User: How does a nanobody grip a site that mixes charged helical side chains, small hydrophobic patches and a strand's exposed backbone? The target is a DUF6447 family protein from Pseudomonadota.

Target: MAQAKTIKIDNKEYALDALPEVVKQQLASLRVVDREIARLQTQLAIAQTARSVFANGIKNNLPASE

Starting nanobody: QVQLVETGGGLVQAGGSLRLSCAASGSTSSLVEMGWFRQAPGKEREFVATISRSGDITYYADSVKGRFTISRDNGKNMVYLQMHSLKPEDTAIYYCAAEGPRNTGPPPEFAYWGQGTQVTVSS

Advisor: It has to match each kind of chemistry. Initially, binder E33 and E99 form salt bridges with target R31 and R35, while binder T58 and Y60 pair backbones with the target strand. Numbering is sequential along each chain, not an antibody scheme. Every structure and binding outcome here is computed rather than measured.

User: Does T50I weaken or strengthen the binder's grip?

Advisor: It is predicted to weaken it. CDR2's T50 rests against target M1, whereas isoleucine finds no lasting contact. Binder Y59 and N103 also lose contact with target R31 and R35, suggesting the larger side chain fits poorly. The starting design stays.

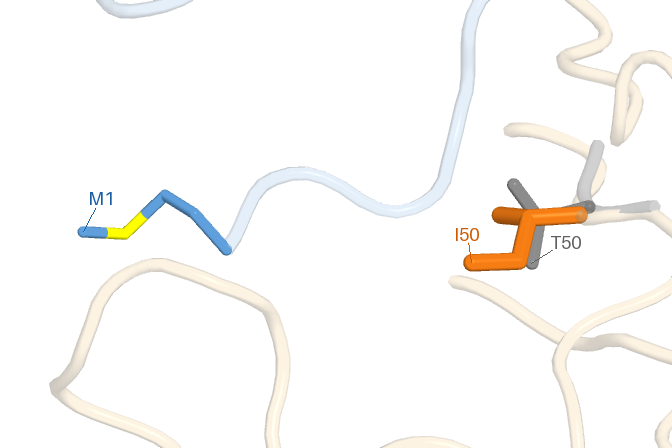
T50I near target M1, with the old side chain gray, the new one orange and target residues blue. These views use one predicted model apiece and draw its polar contacts as dashes; the text counts only contacts that most of the models share.

User: Does P101Y make it bind better?

Advisor: Yes, predicted binding goes up. This CDR3 proline only grazes target R35, while tyrosine lies against R35, A38, R39 and T42. Its broad ring probably covers helix surface that proline cannot reach. The P101Y design becomes the running best.

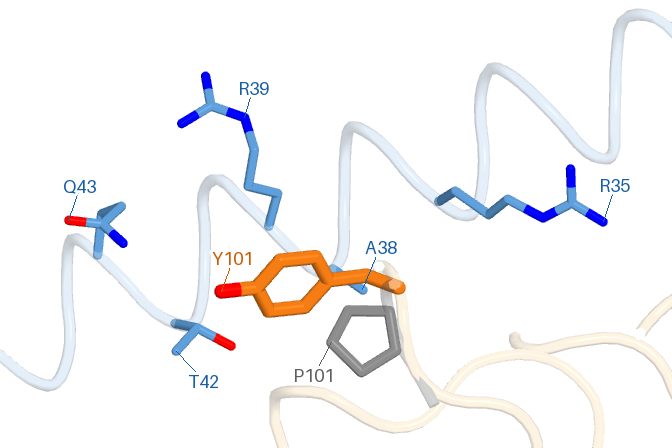
P101Y beside target R35, A38, R39 and T42.

User: What does T50D/D56N/Y101D do to binding?

Advisor: It sharply weakens predicted binding. Binder N56 gains hydrogen bonds to target D10, but D50 has no stable contact, and D101 keeps only target A38 and R39. Losing the ring may hurt, though the substitutions cannot be separated.

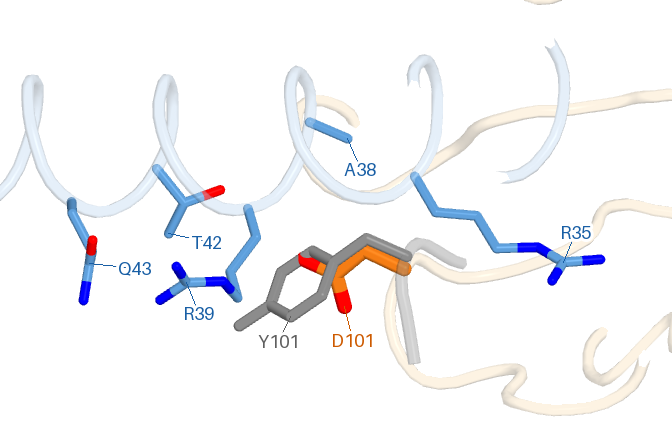
Y101D beside target R35, A38, R39 and T42.

User: Following N103T, how does the binder compare with the running best?

Advisor: It is predicted to bind comparably. Both CDR3 residues hydrogen-bond to target R35 through their backbone. Threonine adds another hydrogen bond there without evident benefit, so N103 stays.

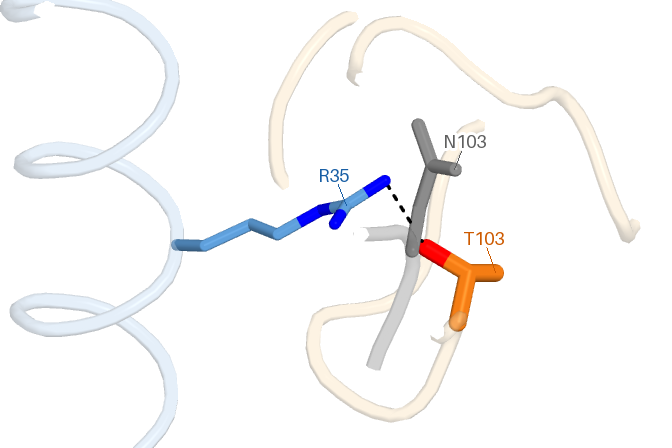
N103T beside target R35.

User: What does S30R do to the strength of the complex?

Advisor: Nothing notable is predicted. This CDR1 position bonds to target T42 through its backbone, which arginine does equally well. S30 stays.

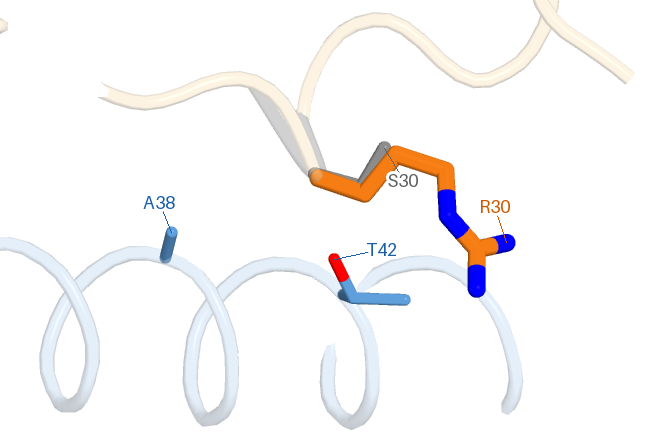
S30R near target A38 and T42.

User: Give me a call on T58S: keep, cut or indifferent?

Advisor: Indifferent; predicted binding is flat. The CDR2 backbone still pairs with target K8, so threonine's methyl seems dispensable. T58 stays for now.

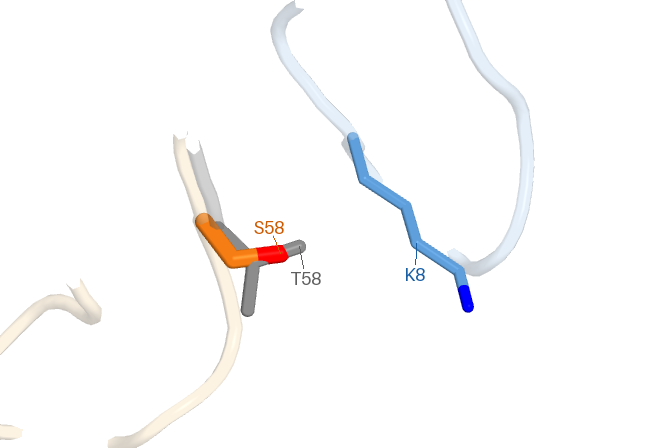
T58S beside target K8.

User: Does S29Q/L31W/I57D weaken or strengthen the grip?

Advisor: It greatly weakens the predicted grip, and the binder cannot be placed reliably. Previously, binder S29 hydrogen-bonded to target T42, L31 brushed A38, and I57 nestled against I7 and L27. A charge on that hydrophobic patch could be costly, but either CDR1 substitution might contribute.

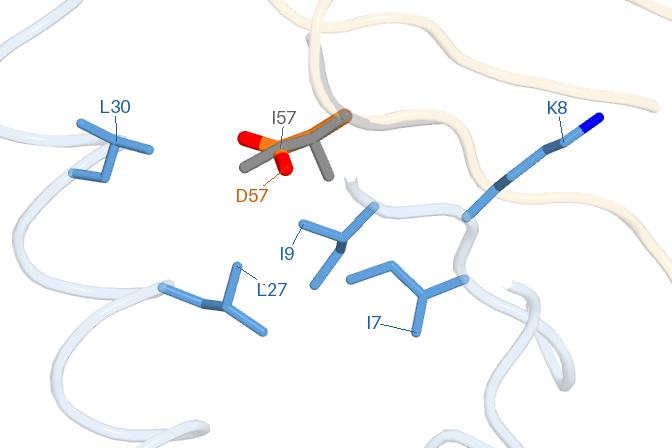
I57D, laid onto the earlier design's pose, near target I7, I9, L27 and L30.

User: Does Y59F improve binding?

Advisor: No, predicted binding stays about the same. Phenylalanine preserves this CDR2 residue's contacts with target A4, I7 and R31, suggesting the hydroxyl adds little. Y59 stays.

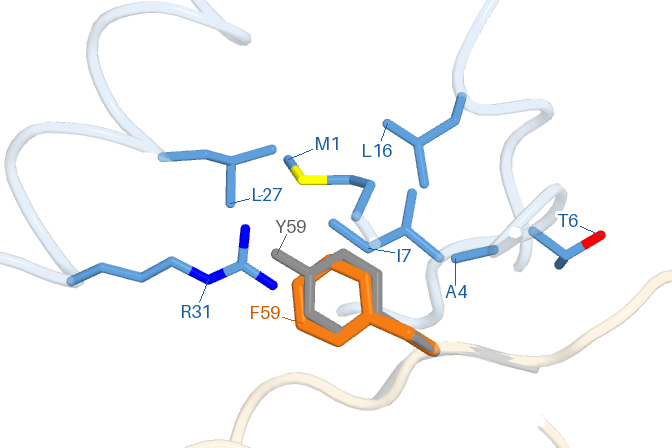
Y59F among target A4, I7 and R31.

User: What does V32T/R53E/T58A do to binding?

Advisor: It weakens predicted binding. In CDR1, T32 keeps target R35 but loses D34. In CDR2, R53 lay against target D34 and A38 and hydrogen-bonded to Q41, whereas E53 merely skims D34. Binder A58 still pairs with target K8. Putting an acid near D34 is a plausible cause, though it is not isolated.

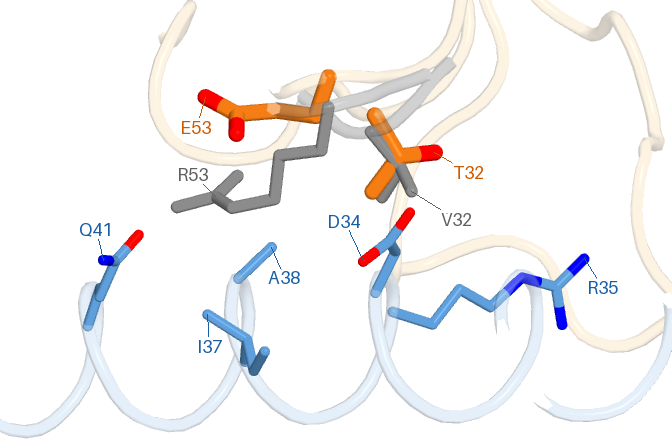
V32T and R53E near target D34, R35, A38 and Q41.

User: Following S54G, how does it compare with the running best?

Advisor: Predicted binding is comparable. Neither serine nor glycine at this CDR2 position engages the target consistently. S54 stays.

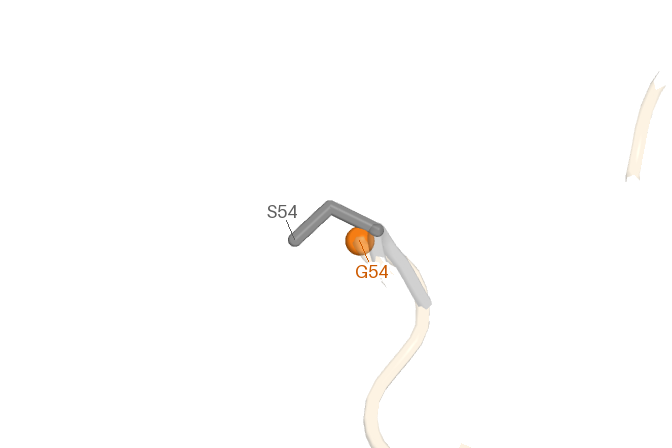
S54G, with no target residue close enough to draw.

User: What does Y59S do to the strength of the complex?

Advisor: It is predicted to weaken it greatly. Tyrosine spans target A4, I7 and R31, while serine only brushes A4, T6 and I7. Binder I57 also loses target L27, and Y60 loses its backbone bond to K5. The ring may therefore support neighbouring contacts too.

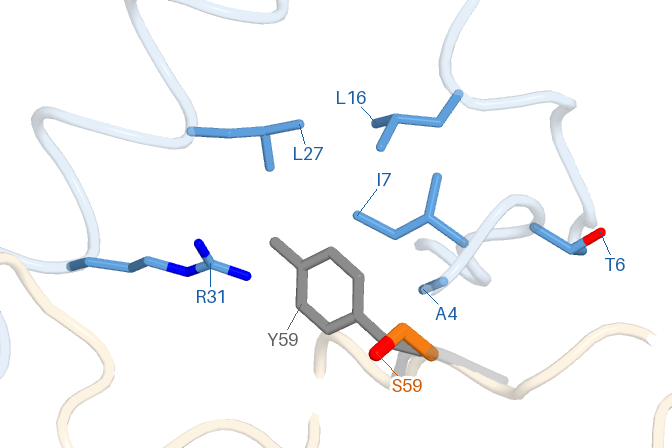
Y59S near target A4, T6, I7 and R31.

User: Keep, cut or indifferent on S30H/D56Q/Y101F?

Advisor: Cut; predicted binding worsens. Binder H30 touches target T42 but loses the backbone hydrogen bond, Q56 gains a backbone bond to target D10, and F101 retains tyrosine's contacts. These contacts do not single out a cause.

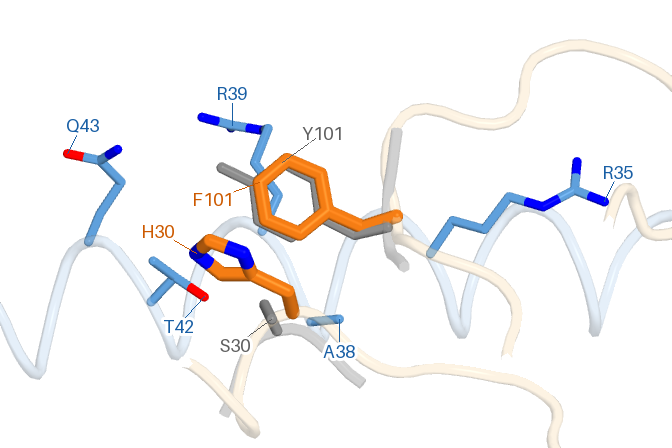
Y101F and S30H near target R35, A38, R39 and T42.

User: Does S29T weaken or strengthen the grip?

Advisor: Neither; the predicted grip is essentially unchanged. Threonine keeps a hydroxyl and the hydrogen bond to target T42, and added contact with Q41 brings no clear gain. S29 stays.

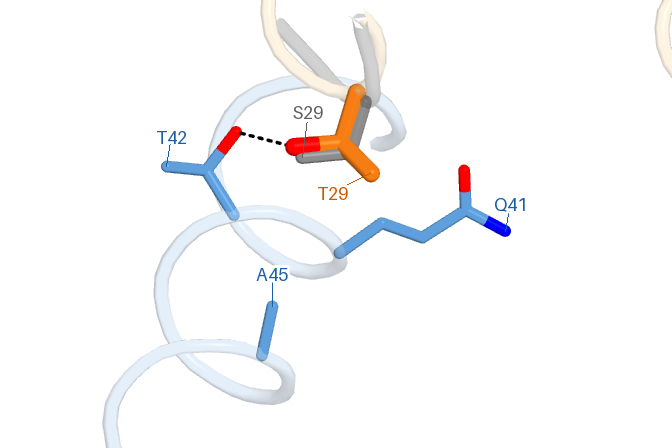
S29T beside target Q41 and T42.

User: Does Y59D make it bind better?

Advisor: No, it is predicted to bind far worse. Aspartate gives up target A4, I7 and R31 and just grazes K5 and T6. As with serine, a short polar side chain apparently cannot fill the ring's place, even with an arginine nearby.

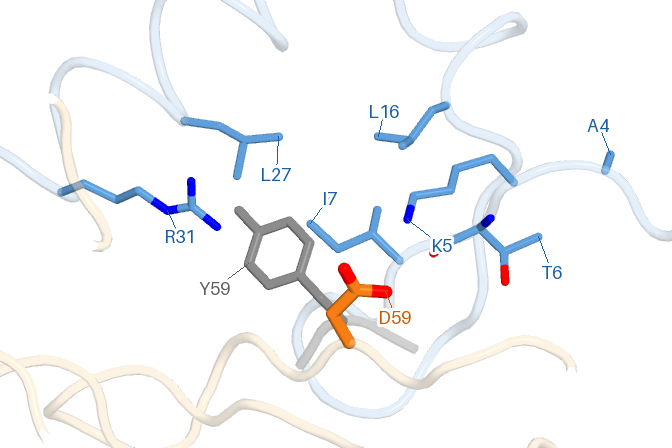
Y59D near target A4, K5, T6, I7 and R31.

User: What does S30T/Y101Q/N103Y do to binding?

Advisor: It markedly weakens predicted binding. Binder Q101 hydrogen-bonds to target R35, R39 and T42 but loses A38. Binder T30 and Y103 lose backbone bonds to target T42 and R35, respectively, and several contacts with M1 vanish. The new bonds apparently cannot offset the combined losses.

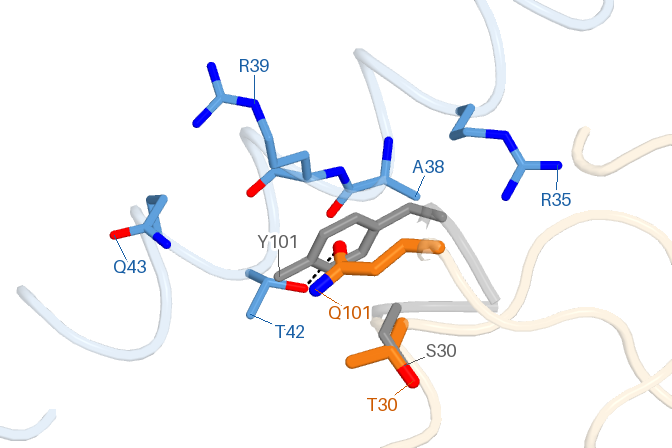
Y101Q and S30T near target R35, A38, R39 and T42.

User: Following S29D/T58H/Y59K, how does it compare with the running best?

Advisor: It is predicted to bind far worse. Binder D29 loses the hydrogen bond to target T42, while H58 keeps the pairing with K8. Binder K59 still touches target I7 but brings positive charge close to R31. That fits a preference for an aromatic at 59, although blame may be shared.

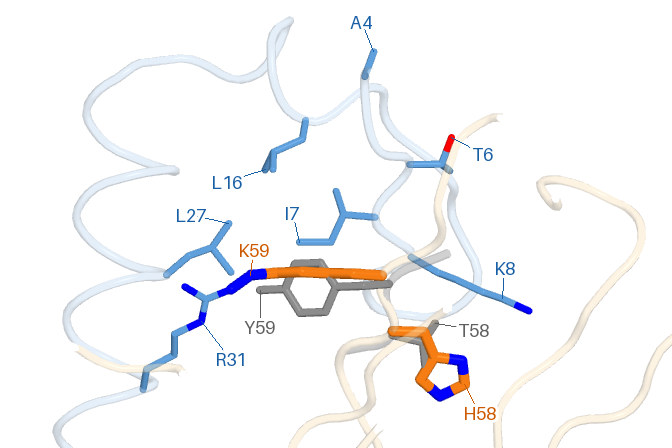
Y59K and T58H near target I7, K8 and R31.

User: What does T58S/G100D/P107E do to the strength of the complex?

Advisor: It is predicted to strengthen it, giving a new running best. In CDR3, P107 only skimmed target R35, whereas E107 lies against M1 and hydrogen-bonds to its backbone. Binder D100, like glycine, has no lasting contact, and S58 keeps the pairing with target K8. Since T58S alone was neutral, the gain probably involves CDR3, but neither substitution there is isolated.

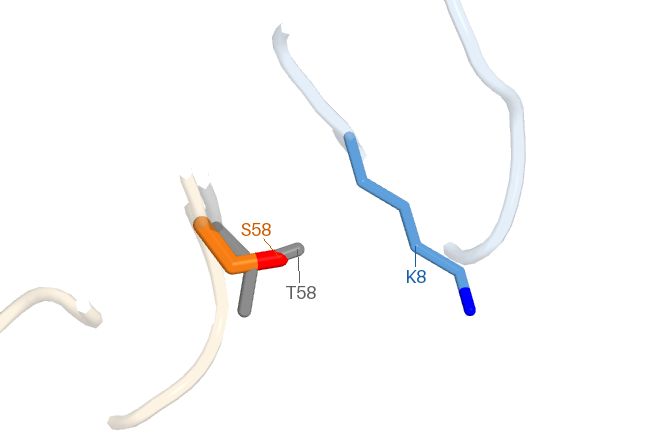
T58S beside target K8.

User: Which design comes out best overall?

Advisor: The one carrying T58S/G100D/P101Y/P107E. It is predicted to bind far better than the start, with moderate confidence in the modelled interface.

Final nanobody: QVQLVETGGGLVQAGGSLRLSCAASGSTSSLVEMGWFRQAPGKEREFVATISRSGDISYYADSVKGRFTISRDNGKNMVYLQMHSLKPEDTAIYYCAAEDYRNTGPEPEFAYWGQGTQVTVSS

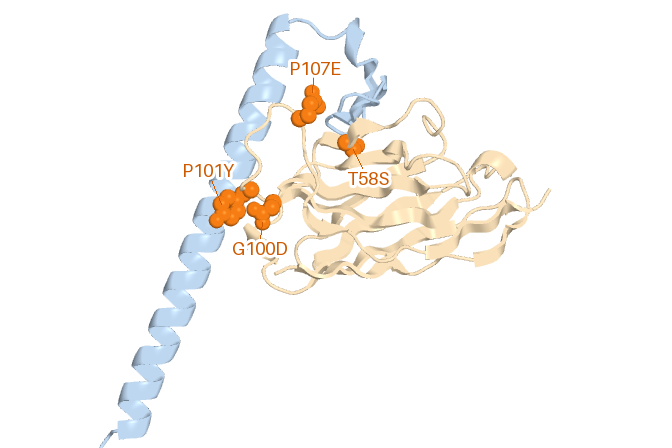
The final complex, with the target pale blue, the binder pale orange and side chains that differ from the start as orange spheres.

User: What does this target want from a binder?

Advisor: The predictions favor two aromatic anchors: tyrosine at binder 101, across target R35, A38, R39 and T42, and tyrosine or phenylalanine at 59, against target A4 and I7. Position 29 accepts serine or threonine for bonding to target T42. Binder 58 and 60 pair with the strand through their backbones, and serine or threonine serves at 58.

The best design also keeps E33 and E99 opposite the target's arginines, hydrophobic I57 against I7 and L27, R53 near D34, and E107 at M1, though none was tested alone.

The predictions argue against short polar residues at 59 and isoleucine at 50. Less certainly, since these came in combinations, they disfavor lysine at 59, acids at 53 or 57, and trading the ring at 101 for a polar side chain.